The starting design was a helical minibinder of 94 residues, modelled with its third and fourth helices lying against a peptidoglycan binding-like domain-containing protein from Streptomyces.

Target sequence: MDRLPSHEPPPSPTPILRFGDSGPEVESLQRLLVRKGLYKGKIHGRFDRGVRQALSKFQLALRIENDEWGTYGPATRRALEE

Starting binder sequence: SRRIERLAEEAIRKVRSVDPKDREKAYEIVKDLKDELTLDELIEFQDALEEKIRELEGNPKYRYLVAQIRALAKVLREVMYEKLMEILAEARRQ

Structure prediction before any mutation:
Amino acid sequence: MDRLPSHEPPPSPTPILRFGDSGPEVESLQRLLVRKGLYKGKIHGRFDRGVRQALSKFQLALRIENDEWGTYGPATRRALEE
Amino acid sequence: SRRIERLAEEAIRKVRSVDPKDREKAYEIVKDLKDELTLDELIEFQDALEEKIRELEGNPKYRYLVAQIRALAKVLREVMYEKLMEILAEARRQ
Repeated sequence: MDRLPSHEPPPSPTPILRFGDSGPEVESLQRLLVRKGLYKGKIHGRFDRGVRQALSKFQLALRIENDEWGTYGPATRRALEE
Repeated sequence: SRRIERLAEEAIRKVRSVDPKDREKAYEIVKDLKDELTLDELIEFQDALEEKIRELEGNPKYRYLVAQIRALAKVLREVMYEKLMEILAEARRQ
């Protein structure tokens, strides 16, 4: 990464995860949420209501306004993964 | 909860008479919920609004209603922030 972003998003293939999505990236999110104590459900690779609720509470508590409510977008990912 | 789902349905009925750009009228629908609901209940209310949006957004018949519910969800987030700030201010006093 040769420069820090300012007002433009980086050119990144990082997907936004949302309710109804499934797959290994959702599974990784679930593991991270469990490790952080934010999610109590099963790690089944499906973005269910439990994952959405965990992200919604996280977004509210940290005042993350730049992502769609209840989704794992760039601002939410940065806040959770750091 | 069934209570929060009913409150969200009532709010959706009320927002049908509100222009999506009229933030003040949308805010009036939900402003009192700050004092009636816990923060967890407000989050559940927001989730119910978002779920309704996803149910309807694929059907162009409901495009205007979806815009109305989105406006409602936006002002509810302002209400939730107000509630969170009150909770944090009270915690700092203790």

On binder helix 3, Gln46, Asp47 and Glu50 gathered around the target's loop residue Trp69, and Ile43 rested on target Lys57. Binder Asp40, Glu51 and Arg54 formed salt bridges with target Lys57, Arg52 and Glu68, respectively. From helix 4, Arg77 reached target Trp69 and the backbone of Ile64, while Met80, Tyr81 and Leu84 covered target Leu60. Every structure here, and every gain, loss or neutral result, was estimated by computation rather than measured. Each variant was made from, and compared with, the best design so far, called the parent sequence.

The first variant combined E50L and Y81I. Binder Glu50 had lain against target Trp69, and Tyr81 against target Leu60 and Arg63. Computed binding was essentially unchanged, and the parent sequence stayed. Leu50 still met the tryptophan, while Ile81 kept the leucine contact but no longer reached the arginine. Either both swaps mattered little or their effects cancelled.

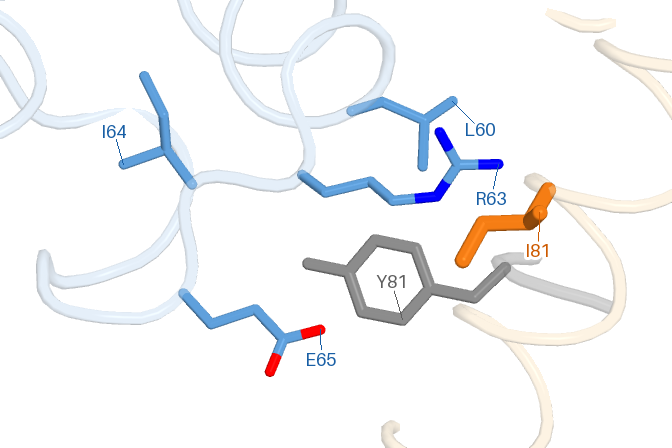
Y81I near target Leu60, Arg63, Ile64 and Glu65, with the old side chain in gray, the new one in orange and target residues in blue. Dashes in these pictures mark polar contacts in a single prediction; only those that persist from model to model count as bonds in the text.

M80R replaced the helix 4 methionine that touched target Leu60 and Trp69. The variant ranked far lower. It could not be placed reliably on the target, so no new contacts could be read. A likely cause was the cost of pushing a charged group into a hydrophobic patch.

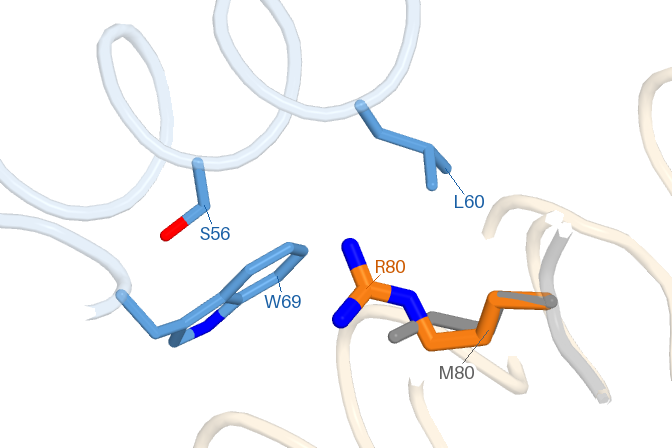
M80R, with the variant laid onto the parent sequence's pose, beside target Ser56, Leu60 and Trp69.

E51P was then paired with M80R. Binder Glu51 had formed a salt bridge with target Arg52, and Met80 had sat on target Leu60 and Trp69. Computed binding went down sharply, again without a dependable binding arrangement. Proline may have disturbed helix 3, but M80R had caused a large drop alone, so the proline's share was unknown.

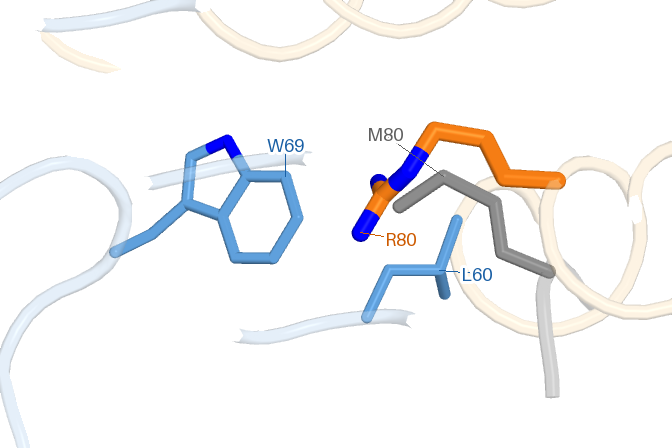
The M80R swap with target Leu60 and Trp69.

E51V and M80W changed the same two binder residues, the partner of target Arg52 and the methionine on target Leu60 and Trp69. This variant ranked level with the parent sequence and was not kept. Val51 had no lasting contact, and Trp80 touched only Leu60. That target leucine also gained a contact from binder Arg77 and a backbone hydrogen bond from Tyr81, while losing Leu84. Position 80 apparently tolerated bulk better than charge.

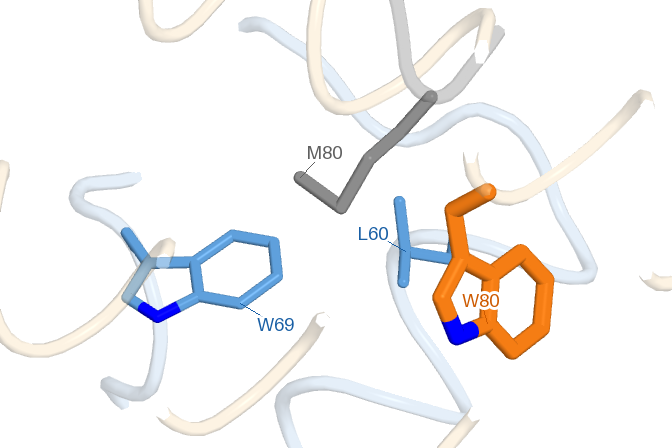
The M80W swap beside target Leu60 and Trp69.

E50S shortened the helix 3 glutamate that leaned on target Trp69. The variant was predicted to bind much more tightly and became the parent sequence. Ser50 only grazed the tryptophan. Elsewhere, binder Arg54 settled against target Arg18, Arg77 gained a hydrogen bond to the backbone of target Gln59, and Leu84 left target Leu60. The serine's own contact did not explain the gain; possibly a small, neutral residue one turn from binder Asp47 let the helix seat better.

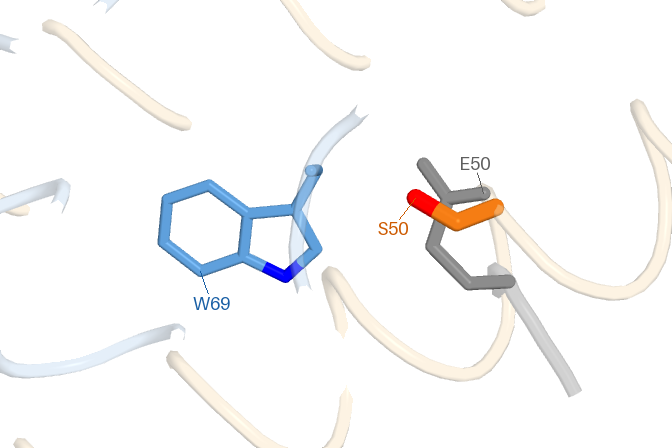
The E50S swap next to target Trp69.

Y81L altered the helix 4 tyrosine, which now lay against target Arg63. Computed binding went down. Leu81 touched target Leu60 instead, and although binder Glu78 was no longer close to the like-charged target Glu65, that relief was not enough. The flat tyrosine ring may have suited the arginine in a way that a shorter aliphatic group could not.

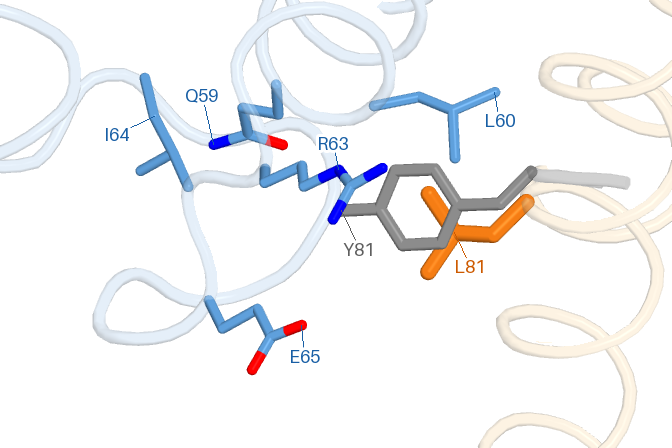
Y81L among target Gln59, Leu60, Arg63, Ile64 and Glu65.

I43S and D47R came together on helix 3. In the parent sequence, Ile43 touched target Lys57, Leu60 and Trp69, while Asp47 formed a salt bridge with target Arg52 and hydrogen bonds with Ser56 and Trp69. The pair ranked far lower. Ser43 touched and hydrogen-bonded to the tryptophan, but Arg47 put a positive charge against target Arg52, which also lost its bridge to binder Glu51. Repulsion and reduced hydrophobic cover could both have contributed.

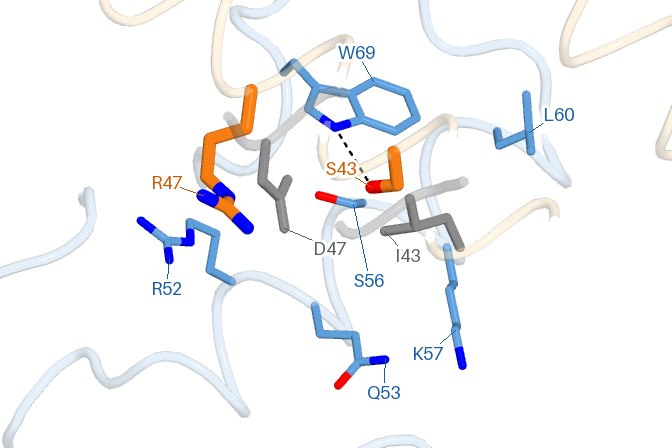
D47R and I43S with target Arg52, Gln53, Ser56, Lys57, Leu60 and Trp69.

I43E changed only the binder isoleucine that sat among target Lys57, Leu60 and Trp69. Computed binding went down steeply. Glu43 kept the tryptophan contact and hydrogen-bonded to target Ser56, but binder Asp47 lost its own bond to that serine, and Arg54 lost its bridge to target Glu68. Binder Arg77 also shifted its hydrogen bonds along the target backbone. A carboxylate was probably a poor substitute for nonpolar packing here.

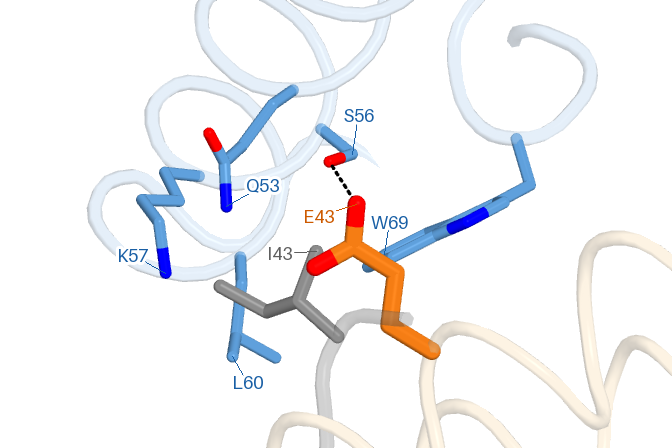
I43E surrounded by target Gln53, Ser56, Lys57, Leu60 and Trp69.

R54A trimmed a helix 3 arginine that paired with target Glu68 but also lay against the similarly charged target Arg18. The variant was predicted to bind more weakly. Ala54 made no consistent contact, which suggested that the salt bridge and packing had been worth more than any repulsion cost.

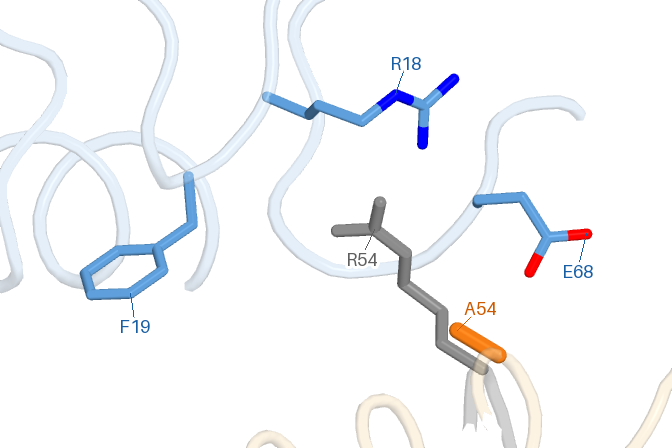
R54A near target Arg18, Phe19 and Glu68.

I43Q put a neutral amide in place of the binder isoleucine touching target Lys57, Leu60 and Trp69. It ranked much lower. Gln43 rested only on target Ser56, and binder Asp47 lost its hydrogen bonds to target Ser56 and Trp69. Charge alone therefore seemed not to explain the glutamate result, and the position appeared to need a hydrophobic side chain.

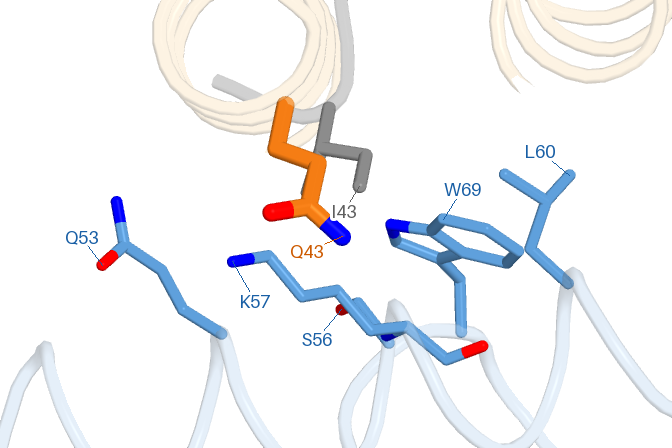
I43Q with target Gln53, Ser56, Lys57, Leu60 and Trp69.

D47T exchanged the binder aspartate that bridged to target Arg52 and hydrogen-bonded to target Ser56 and Trp69. Computed binding went up, and the swap joined E50S in the parent sequence. Thr47 kept the packing against the arginine and the bond to the tryptophan, giving up the salt bridge and the serine bond. Binder Ser50 now sat properly against target Trp69. Threonine may have been cheaper to bury than a carboxylate, while its hydroxyl preserved a useful hydrogen bond.

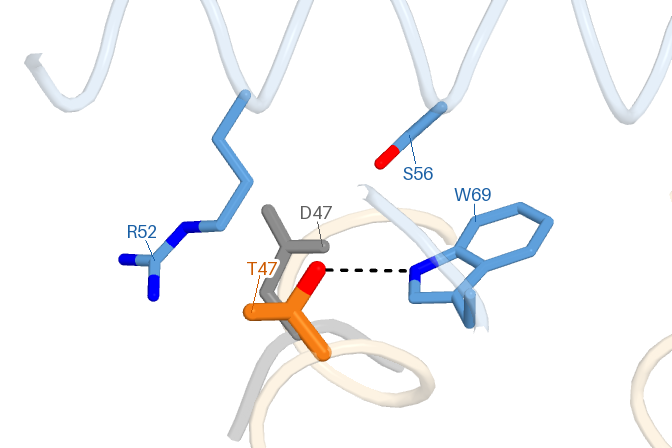
D47T facing target Arg52, Ser56 and Trp69.

S50E restored the original glutamate where binder Ser50 touched target Trp69. The ranking hardly moved, and serine was retained. Glu50 also lay on the tryptophan, and binder Asp40 gained a backbone hydrogen bond with target Gln53. The large earlier effect of E50S thus seemed to depend on its surroundings, perhaps because glutamate was costly mainly when position 47 was acidic too.

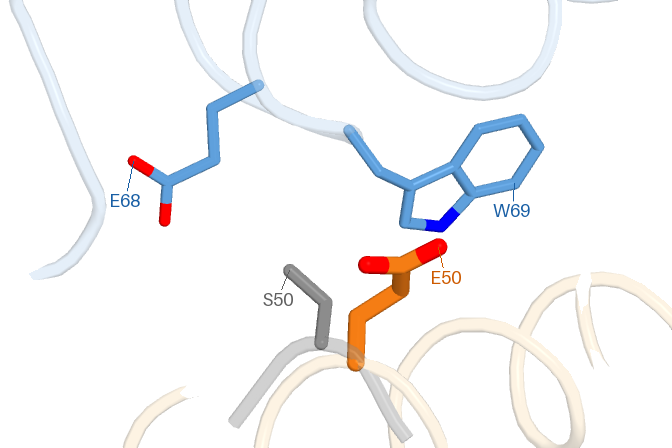
S50E beside target Glu68 and Trp69.

The next variant carried E57R and M80A. Binder Glu57 on helix 3 had no regular target partner, while Met80 touched target Leu60 and Trp69. It was predicted to bind more tightly, and both swaps entered the parent sequence. Binder Arg57 formed a salt bridge with target Glu68, Ala80 kept only the leucine contact, and the backbone bond between binder Asp40 and target Gln53 appeared. The added charge pair was a plausible cause, as was a closer fit around alanine, but neither swap was tested alone.

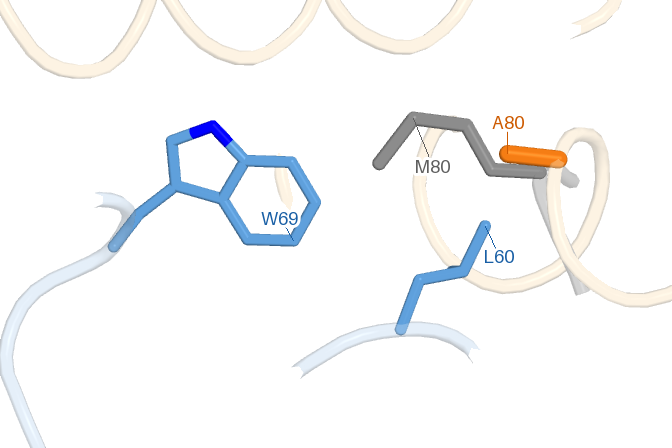
The M80A swap with target Leu60 and Trp69.

E51D shortened the binder's acidic partner for target Arg52. Computed binding held steady, and the swap was not adopted. Asp51 made the same salt bridge, probably because the flexible arginine could reach either length of side chain.

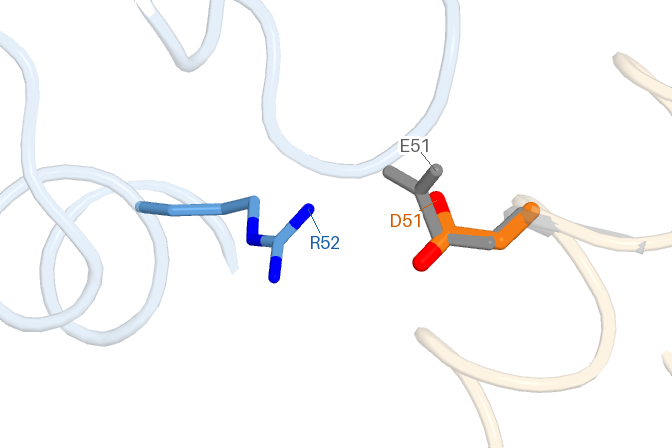
E51D opposite target Arg52.

S50E and E51D were then combined, at the binder residues contacting target Trp69 and Arg52, respectively. The variant ranked alongside the parent sequence, which stayed in place. Both contacts survived, while binder Arg54 moved away from target Arg18. As with the single swaps, these positions seemed permissive once Thr47 was present.

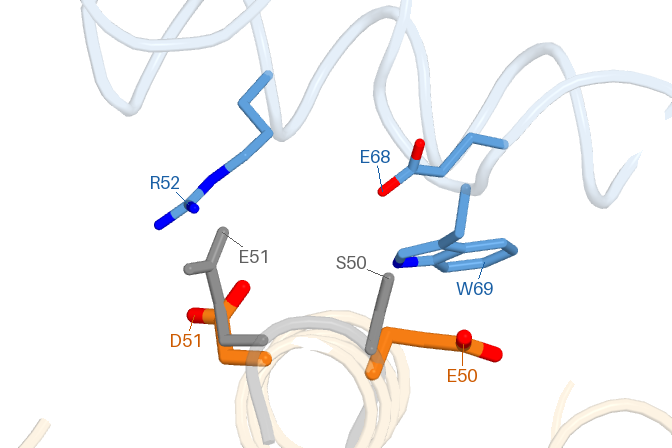
S50E and E51D with target Arg52, Glu68 and Trp69.

Q46T and T47F changed neighbours on helix 3. Gln46 had rested on target Trp69, and Thr47 had hydrogen-bonded to it while touching target Arg52. The variant was predicted to bind far more weakly. Thr46 still met the tryptophan, and Phe47 spread over target Arg52, Trp69 and Gly70 without the hydrogen bond. Despite some new packing elsewhere, binder Ile43, Ser50 and Glu51 lost their respective contacts with target Leu60, Trp69 and Arg52. The ring may have displaced the helix, though Q46T could have contributed.

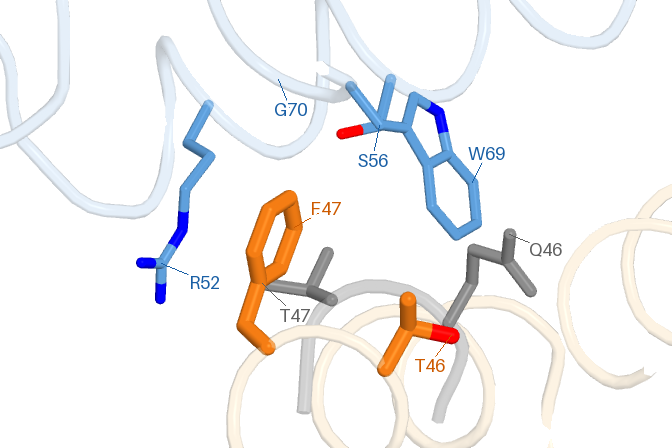
T47F and Q46T near target Arg52, Ser56, Trp69 and Gly70.

T47Y was a single swap of the binder threonine lying between target Arg52 and Trp69. Computed binding went down by a wide margin. Tyr47 touched both residues and hydrogen-bonded to target Ser56 and the Arg52 backbone, yet binder Ile43 again left target Leu60 and Ser50 left Trp69. An aromatic ring seemed too large for this site, however many contacts it made itself.

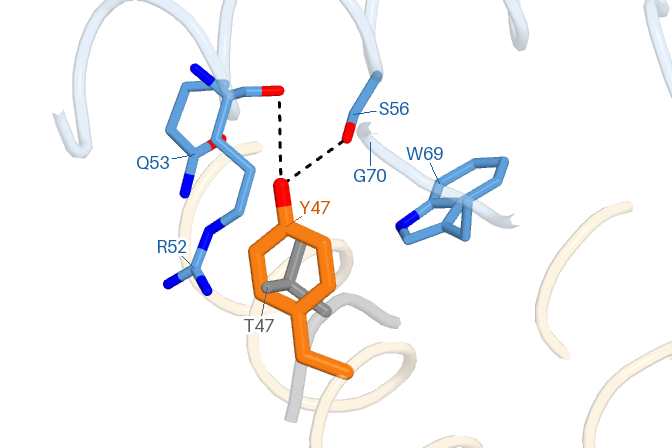
T47Y among target Arg52, Gln53, Ser56, Trp69 and Gly70.

Y81D and L84N altered helix 4, where Tyr81 lay on target Arg63 and Leu84 on target Ala61. This variant ranked lower. Asp81 formed a salt bridge with the arginine, but binder Glu78 lost its own bridge to it, and Asn84 scarcely reached the alanine. Binder Asp40 and Ile43 also lost contacts with target Gln53. The swaps probably traded one charge pair for another while giving up packing.

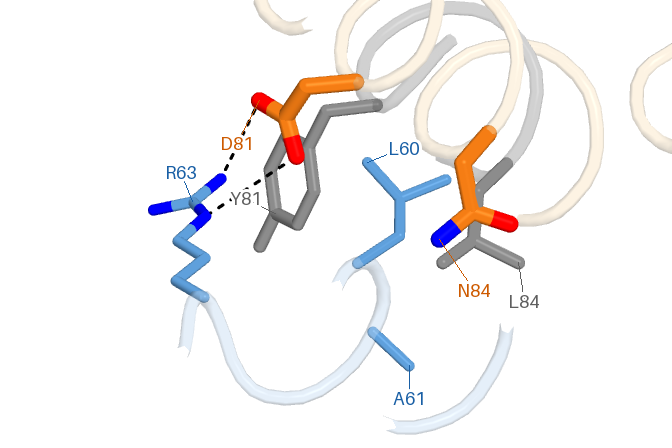
Y81D and L84N beside target Leu60, Ala61 and Arg63.

E78Q neutralized a helix 4 glutamate that paired with target Arg63 and sat near target Glu65. Predicted binding stayed about the same, and the parent sequence was kept. Gln78 hydrogen-bonded to the arginine, so weaker attraction may have been balanced by less repulsion.

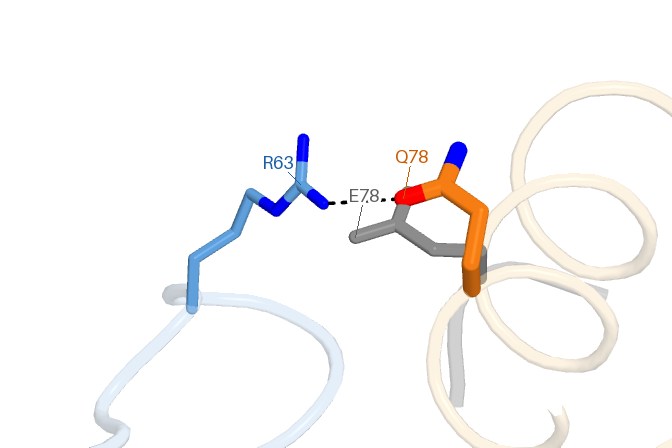
E78Q next to target Arg63.

The best design overall carried D47T, E50S, E57R and M80A. It ranked far higher than the starting design, and its interface was predicted with confidence.

Final binder sequence: SRRIERLAEEAIRKVRSVDPKDREKAYEIVKDLKDELTLDELIEFQTALSEKIRELRGNPKYRYLVAQIRALAKVLREVAYEKLMEILAEARRQ

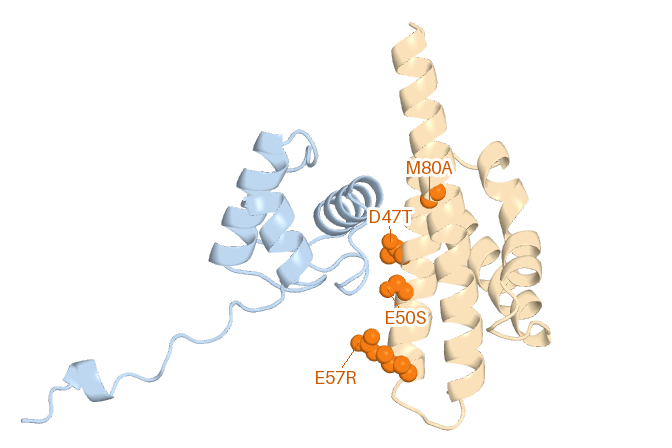
The whole final complex, with the target in pale blue, the binder in pale orange and the side chains that differ from the start as orange spheres.

Taken together, the predictions favored a binder that covered target Trp69 and Leu60 with well-fitted side chains. Binder position 43 did best with hydrophobic isoleucine, and position 47 with a compact threonine able to hydrogen-bond to the tryptophan. Binder Gln46, Ser50 and Arg77 completed that surface, although serine's advantage appeared only alongside Asp47. On helix 4, the preference was for an uncharged, nonpolar residue at 80, with Tyr81 against target Arg63 and Leu84 against target Ala61.

Around this core, the favored design matched charges: binder Arg54 and Arg57 faced target Glu68, Asp40 faced target Lys57, and either acid at 51 served for target Arg52. Binder position 78 accepted glutamate or glutamine. The predictions argued against polar residues at 43, aromatic rings and probably arginine at 47, arginine at 80, removal of the Arg54 side chain, leucine at 81, and small polar residues at 81 and 84 together.